# A minibinder against a Salmonella type 1 fimbrial protein

The target was a type 1 fimbrial protein from Salmonella enterica, possibly a single domain of it. Its binding site consisted of β-strands bearing both nonpolar and acidic side chains, bordered by largely polar loops.

Target sequence: MAVLVMPEMAGAATTGTQTFKAAVTTGTCTVPGSQMTQTIDFGNIPRLKALSGSDTDAETTGVPVVSRNIHFNVTGCPDSTSLIGLEVGFIPWSVAHQGWIKNTGSAGGVAMAITDSGGAVMNTGDVLAPDNSLQNGAVTIEGVVHVYRVVKKGLVTPGGIRGEVTLVLFSA

Starting binder, 81 residues: SLERFKRVVEKEAEDYGYDVKNAKRILFKESKENLFYGLRFPNGIKLFFKYDKKTKEIEAFSSEPTDSFKKMLEAVKKEFN

All structures and binding effects described here were predicted by computation, and none was measured in a laboratory.

In the starting model, the binder laid its β-sheet over target residues Leu83, Val127, Phe170 and Ala172, and its first strand made backbone contact with Val127. Around this patch, basic binder side chains met the target's Glu87, Asp116 and Asp131. Each step introduced one or two mutations into the best design so far.

## Step 1: D67E

Binder Asp67, in the second helix, had no persistent contact with the target. Lengthening it to glutamate left predicted affinity about the same, and the starting design was retained. Glu67 also stayed clear of the interface. The salt bridge from binder Arg40 to target Glu87 disappeared, for no evident reason.

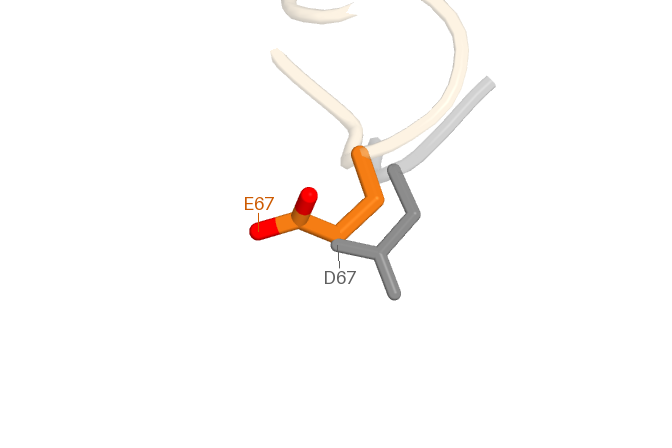
D67E, with the old side chain gray and the new one orange; target residues, otherwise blue, are too distant to be drawn. Only one of the repeated predictions is pictured each time, with dashes for its possible hydrogen bonds; the discussion ignores those that don't recur across predictions.

## Step 2: F61Y

Phe61, on the binder's fourth strand, rested against target Ala172 and was changed to tyrosine. The predicted effect was positive, and the mutation was carried forward. Tyr61 reached target Phe170 as well as Ala172, while binder Glu59 let go of target Ser82. The added aromatic contact probably outweighed that loss.

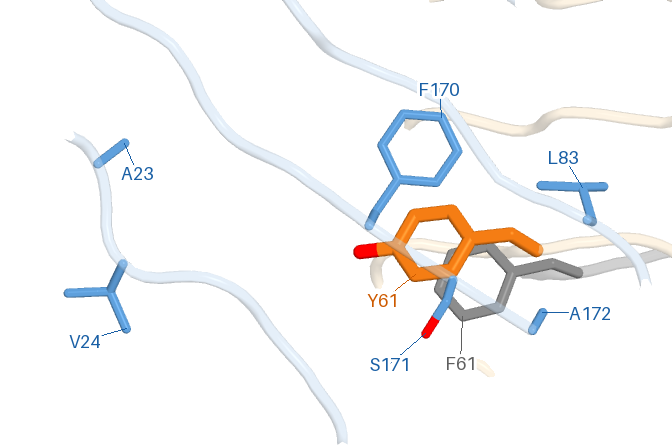
F61Y among target residues including Leu83, Phe170, Ser171 and Ala172.

## Step 3: A60V

Valine replaced the neighboring binder residue, Ala60, which only grazed target Leu83 and Ala172. The variant came out behind in the prediction and was dropped. It could not be placed reliably on the target, so the cause was uncertain, though a branched side chain may have lacked room.

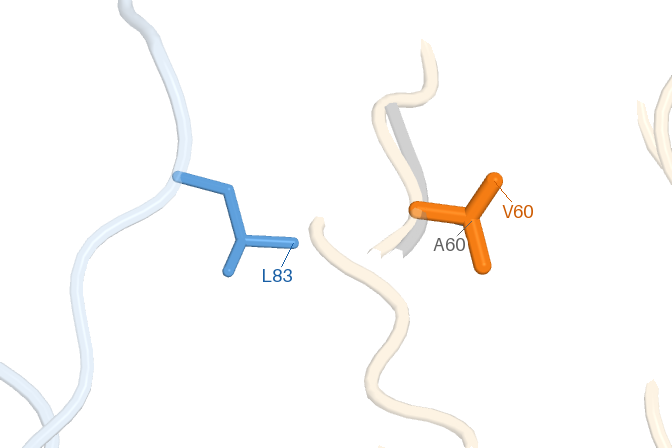
A60V laid onto the earlier design's pose, beside target Leu83.

## Step 4: K46R

Lys46, on the binder's third strand, lay against target Glu87 and formed a salt bridge with it. With arginine in its place, predicted affinity was far lower, and lysine stayed. No dependable binding mode emerged. Positive charge was evidently not enough here, and the broad guanidinium group may have been hard to accommodate.

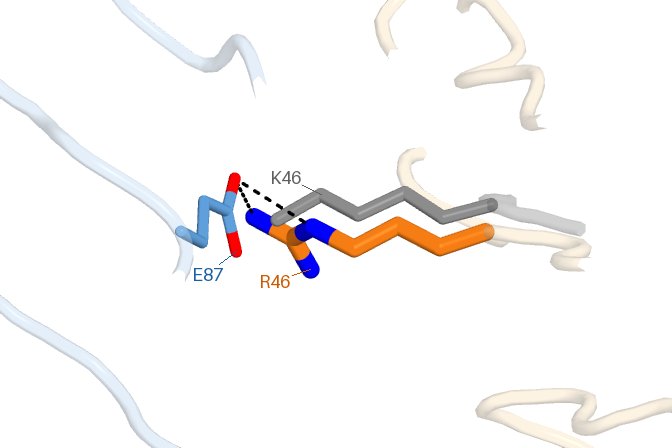
K46R beside target Glu87.

## Step 5: I26F and E33R

Binder Ile26, in the first strand, touched target Gly125 and Val127 and shared a backbone hydrogen bond with the latter. It became phenylalanine, while binder Glu33, a loop residue hydrogen-bonded to the side chain and backbone of target Ser133, became arginine.

The pair was strongly disfavored by the calculation and was discarded. The complex became ill-defined, and either the added bulk or the reversed charge could have been responsible.

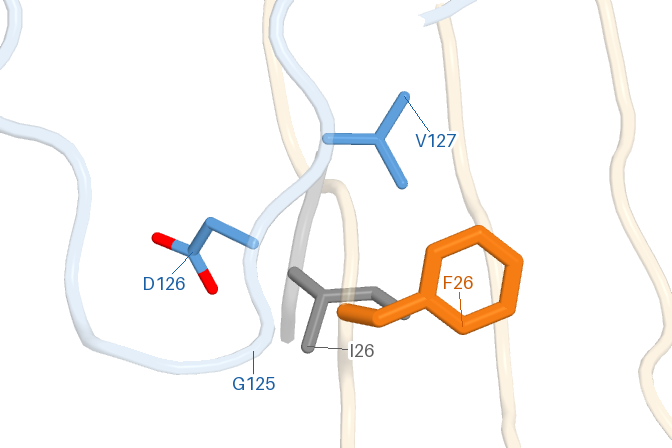
I26F with target Gly125, Asp126 and Val127.

## Step 6: F48I

Phe48, on the binder's third strand, contacted target Val127 and Phe170. When it became isoleucine, the modelled interface improved greatly, giving a new best design so far.

Ile48 sat against target Leu83 and Phe170. Elsewhere, binder Leu27 met target Ala129, binder Glu59 met target Ala172, and binder Arg40 hydrogen-bonded to the backbone of target Gly125. These scattered gains suggested that the smaller side chain let the whole sheet settle more closely.

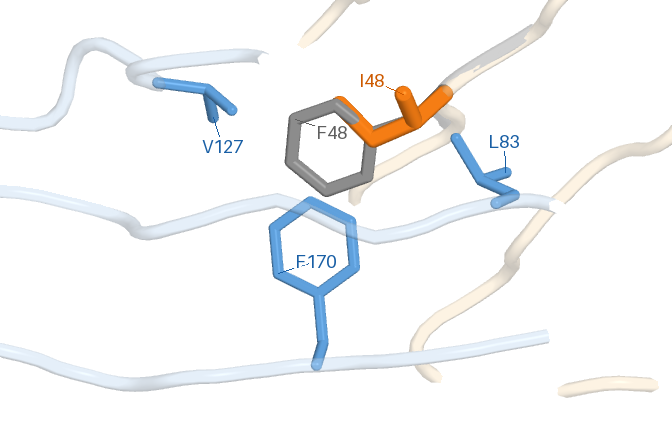
F48I with target Leu83, Val127 and Phe170.

## Step 7: K32Y

Tyrosine was substituted for binder Lys32, a loop residue with no lasting target contact. The calculation was essentially indifferent, and the mutation was not kept. The ring found no partner either, which likely explained the neutral result.

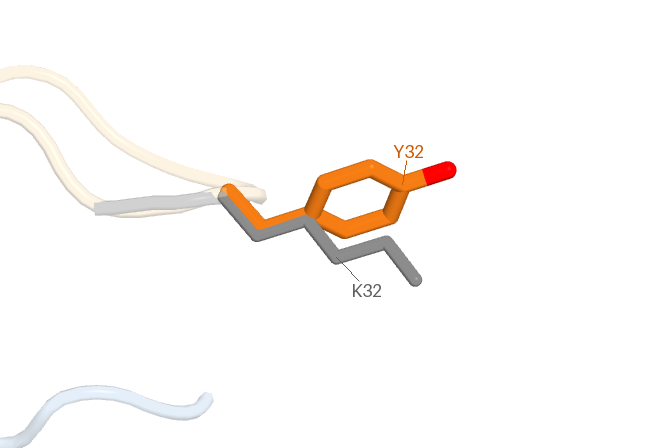
K32Y, with no target residue near enough to be drawn.

## Step 8: K29R

Binder Lys29, in the first strand, formed a salt bridge with target Asp131 and a hydrogen bond to the backbone of target Ala129. Exchanging it for arginine had a negative predicted effect, so lysine remained.

Arg29 paired with target Asp116 and Asp131 and hydrogen-bonded to Ser117. However, the Ala129 bond was gone, as was the bond from binder Asn34 to target Ser133. The larger group may have gained its partners at the expense of the fit along this target loop.

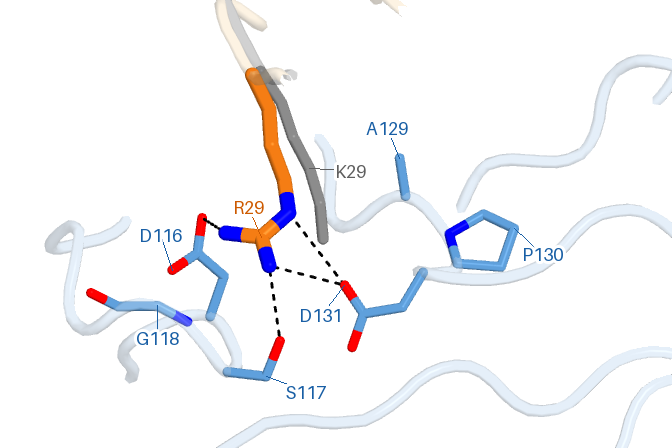
K29R among target residues including Asp116, Ser117, Ala129 and Asp131.

## Step 9: R25Y

Arg25, also in the binder's first strand, made only glancing contact with target Asp126. Its tyrosine variant came out far behind in the prediction and was set aside. Tyr25 was similarly peripheral, and binder Ile48 even gained contact with target Val127, so the contacts did not explain the result. Lost long-range attraction to the acidic site was one possibility.

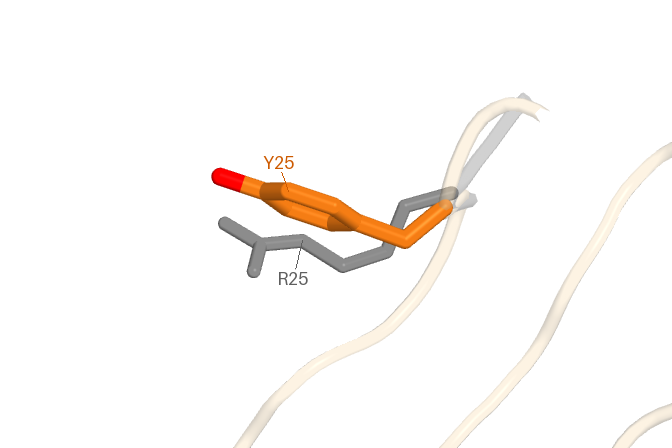
R25Y, with no target residue close enough to be shown.

## Step 10: S31A and K46M

Binder Ser31, in a loop, touched target Asp131 and hydrogen-bonded to its backbone, while binder Lys46 held its salt bridge to target Glu87. They became alanine and methionine, respectively. Predicted affinity was higher, and both mutations entered the best design so far.

Ala31 still touched Asp131, Met46 lay against target Phe170, and binder Ile48 gained target Val127. Binder Glu33 lost its bond to the backbone of target Ser133. A more continuous nonpolar cluster plausibly repaid the lost polar bonds, although neither mutation was tested alone.

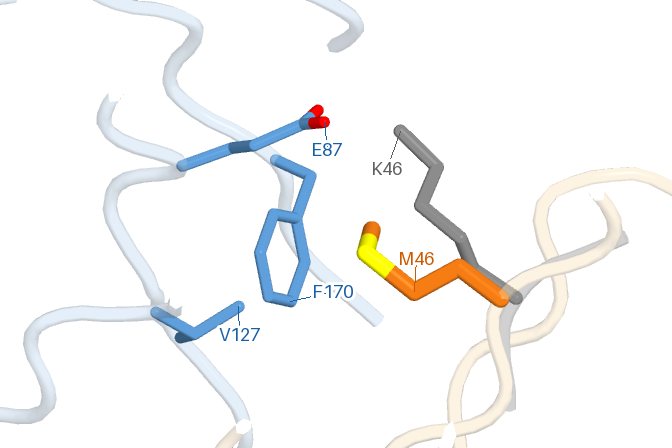
K46M with target Glu87, Val127 and Phe170.

## Step 11: F36W and E59D

Binder Phe36, on the second strand, covered target Leu83 and Ala129, and binder Glu59, on the fourth, leaned on target Leu83 and Ala172. Changing them to tryptophan and aspartate made no appreciable difference to the prediction, and neither was adopted.

Trp36 additionally reached target Pro130. Asp59 shifted to target Ser82 and hydrogen-bonded to it, while binder Lys50 lost its packing there. Gains and losses may have cancelled.

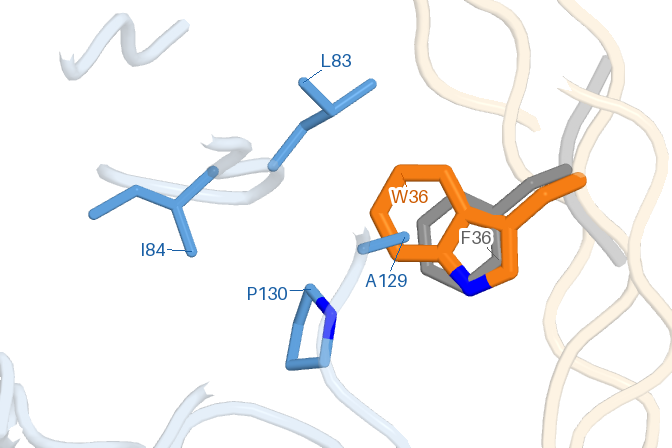
F36W with target Leu83, Ile84, Ala129 and Pro130.

## Step 12: N34G

Asn34, on the binder's second strand, hydrogen-bonded to target Ser133. On mutation to glycine the modelled interface deteriorated, and asparagine was retained. Gly34 made no stable contact, and binder Lys50 again lost its packing against target Ser82. The missing hydrogen bond and a more flexible strand were both plausible causes.

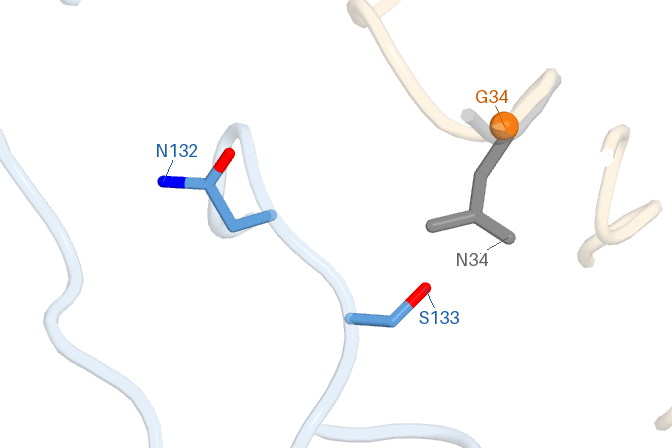
N34G beside target Asn132 and Ser133.

## Step 13: I26E

Binder Ile26 now lay against target Asp126 and Val127, with its backbone still bonded to Val127. Glutamate at this position had a strongly negative predicted effect and was rejected. The model offered no trustworthy complex. A carboxylate would probably be repelled by Asp126 and costly to bury against Val127.

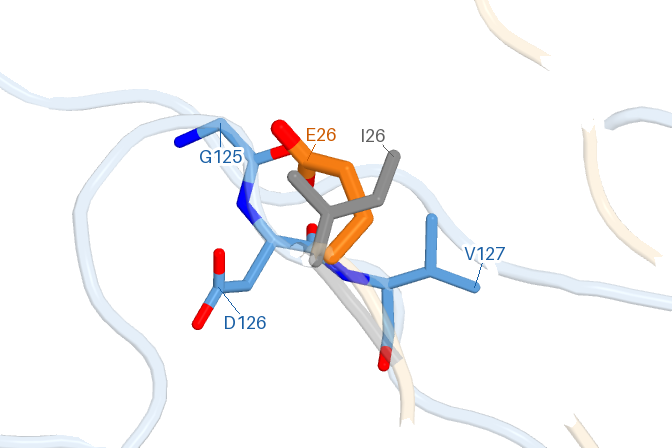
I26E laid onto the earlier design's pose, with target Gly125, Asp126 and Val127.

## Step 14: I26S and Y61R

The same Ile26 became serine, and binder Tyr61, which rested on target Phe170, became arginine. Predicted affinity was much lower, and the best design so far stood. The binder's position was left unresolved. Both mutations exchanged nonpolar packing surface for polar groups, a likely cause, but their shares could not be separated.

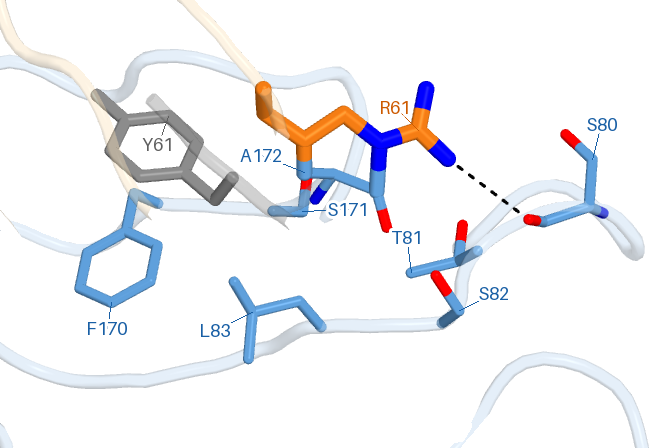
Y61R among target residues including Ser82, Leu83, Phe170 and Ala172.

## Step 15: F36L

Leucine replaced binder Phe36, whose ring spanned target Leu83 and Ala129. The calculation heavily disfavored the mutation, and it was not kept.

Leu36 merely brushed target Ala129 and Pro130. Binder Lys29 lost its bond to the Ala129 backbone, and binder Ile48 parted from target Leu83 and Val127. Since the earlier tryptophan variant had held level, a large aromatic side chain seemed necessary to fill this space and support neighboring contacts.

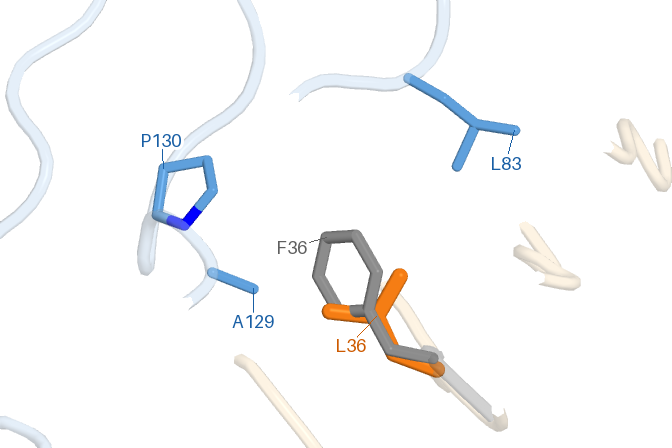
F36L with target Leu83, Ala129 and Pro130.

## Step 16: I26L and I48L

Binder Ile26, against target Asp126 and Val127, and binder Ile48, against target Leu83, Val127 and Phe170, both became leucine. The variant fell far behind in the prediction and was dropped. No convincing arrangement of the complex was found. Leucine matches isoleucine in size but branches farther from the backbone and favors strands less, so shape probably mattered at one or both positions.

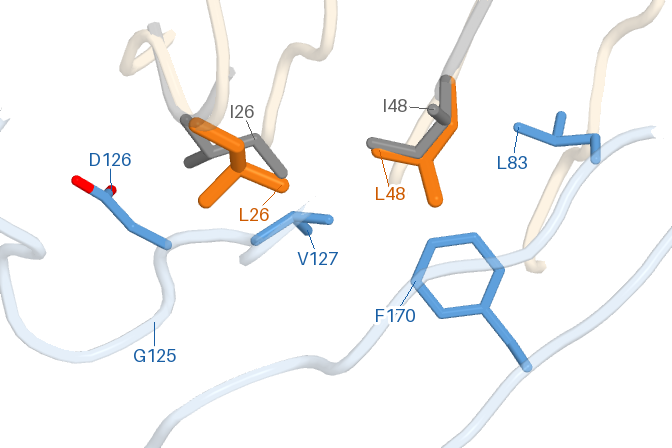
I26L and I48L laid onto the earlier design's pose, with target Leu83, Gly125, Asp126, Val127 and Phe170.

## Step 17: R40K

Arg40, on the binder's second strand, formed a salt bridge with target Glu87 and a hydrogen bond to the backbone of target Gly125. With lysine, predicted affinity was roughly unchanged, and arginine stayed. Lys40 preserved only the salt bridge, suggesting that the Gly125 bond contributed little.

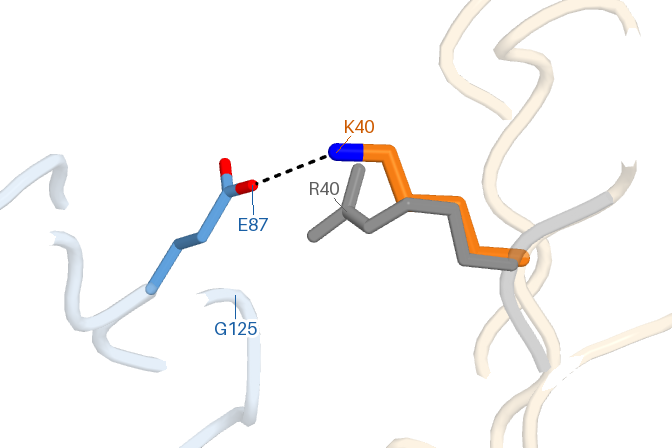
R40K with target Glu87 and Gly125.

## Step 18: K29M

Binder Lys29, by now bridging target Asp116 and Asp131 while bonding to the Ala129 backbone, was changed to methionine. The modelled interface deteriorated sharply, and the mutation was discarded. The binder no longer had a well-defined position. Methionine is similar in length but cannot form salt bridges, which pointed to the importance of the ammonium group.

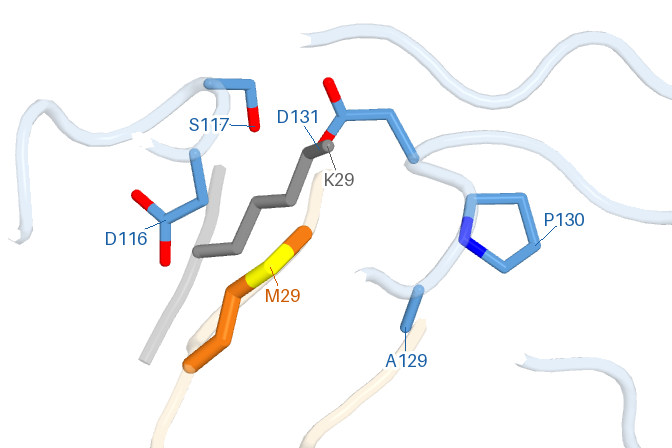
K29M with target Asp116, Ser117, Ala129, Pro130 and Asp131.

## The resulting design

The best design overall came from step 10 and carried S31A, K46M, F48I and F61Y. It came out far ahead of the starting binder in the prediction, with a confidently modelled interface.

Final sequence: SLERFKRVVEKEAEDYGYDVKNAKRILFKEAKENLFYGLRFPNGIMLIFKYDKKTKEIEAYSSEPTDSFKKMLEAVKKEFN

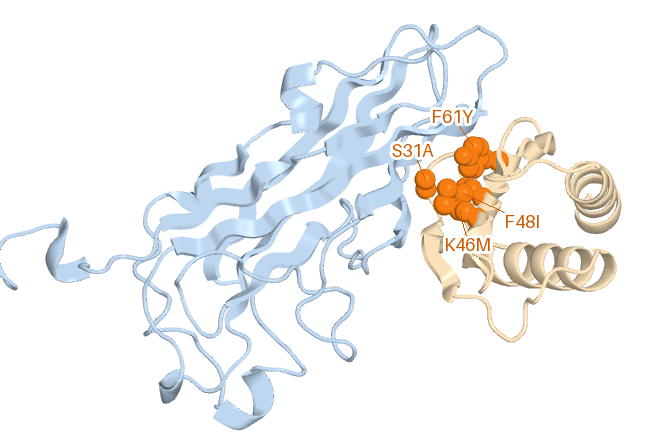
The final complex, with the target pale blue, the binder pale orange and the side chains that differ from the start as orange spheres.

## What the target wants from a binder

The predictions favored a closely fitted nonpolar center over target Leu83, Val127, Ala129 and Phe170. On the binder, this meant a large aromatic ring at position 36, isoleucine rather than phenylalanine at 48, and tyrosine at 61. Met46, introduced together with Ala31, extended the cluster. In the first strand, Ile26 joined the target's backbone, with Leu27 packing alongside.

At the rim, the calculation favored binder Lys29 facing target Asp116 and Asp131, binder Asn34 bonding to target Ser133, and either arginine or lysine at binder position 40 facing target Glu87. Binder Arg25 was strongly preferred to tyrosine despite its marginal contact.

The predictions argued against valine at 60, arginine at 46, arginine or methionine at 29, glycine at 34 and leucine at 36. Every variant that replaced Ile26 fell far behind, although only glutamate was tested alone. Several of the disfavored mutations conserved charge or hydrophobicity, suggesting that this site also discriminated closely by shape.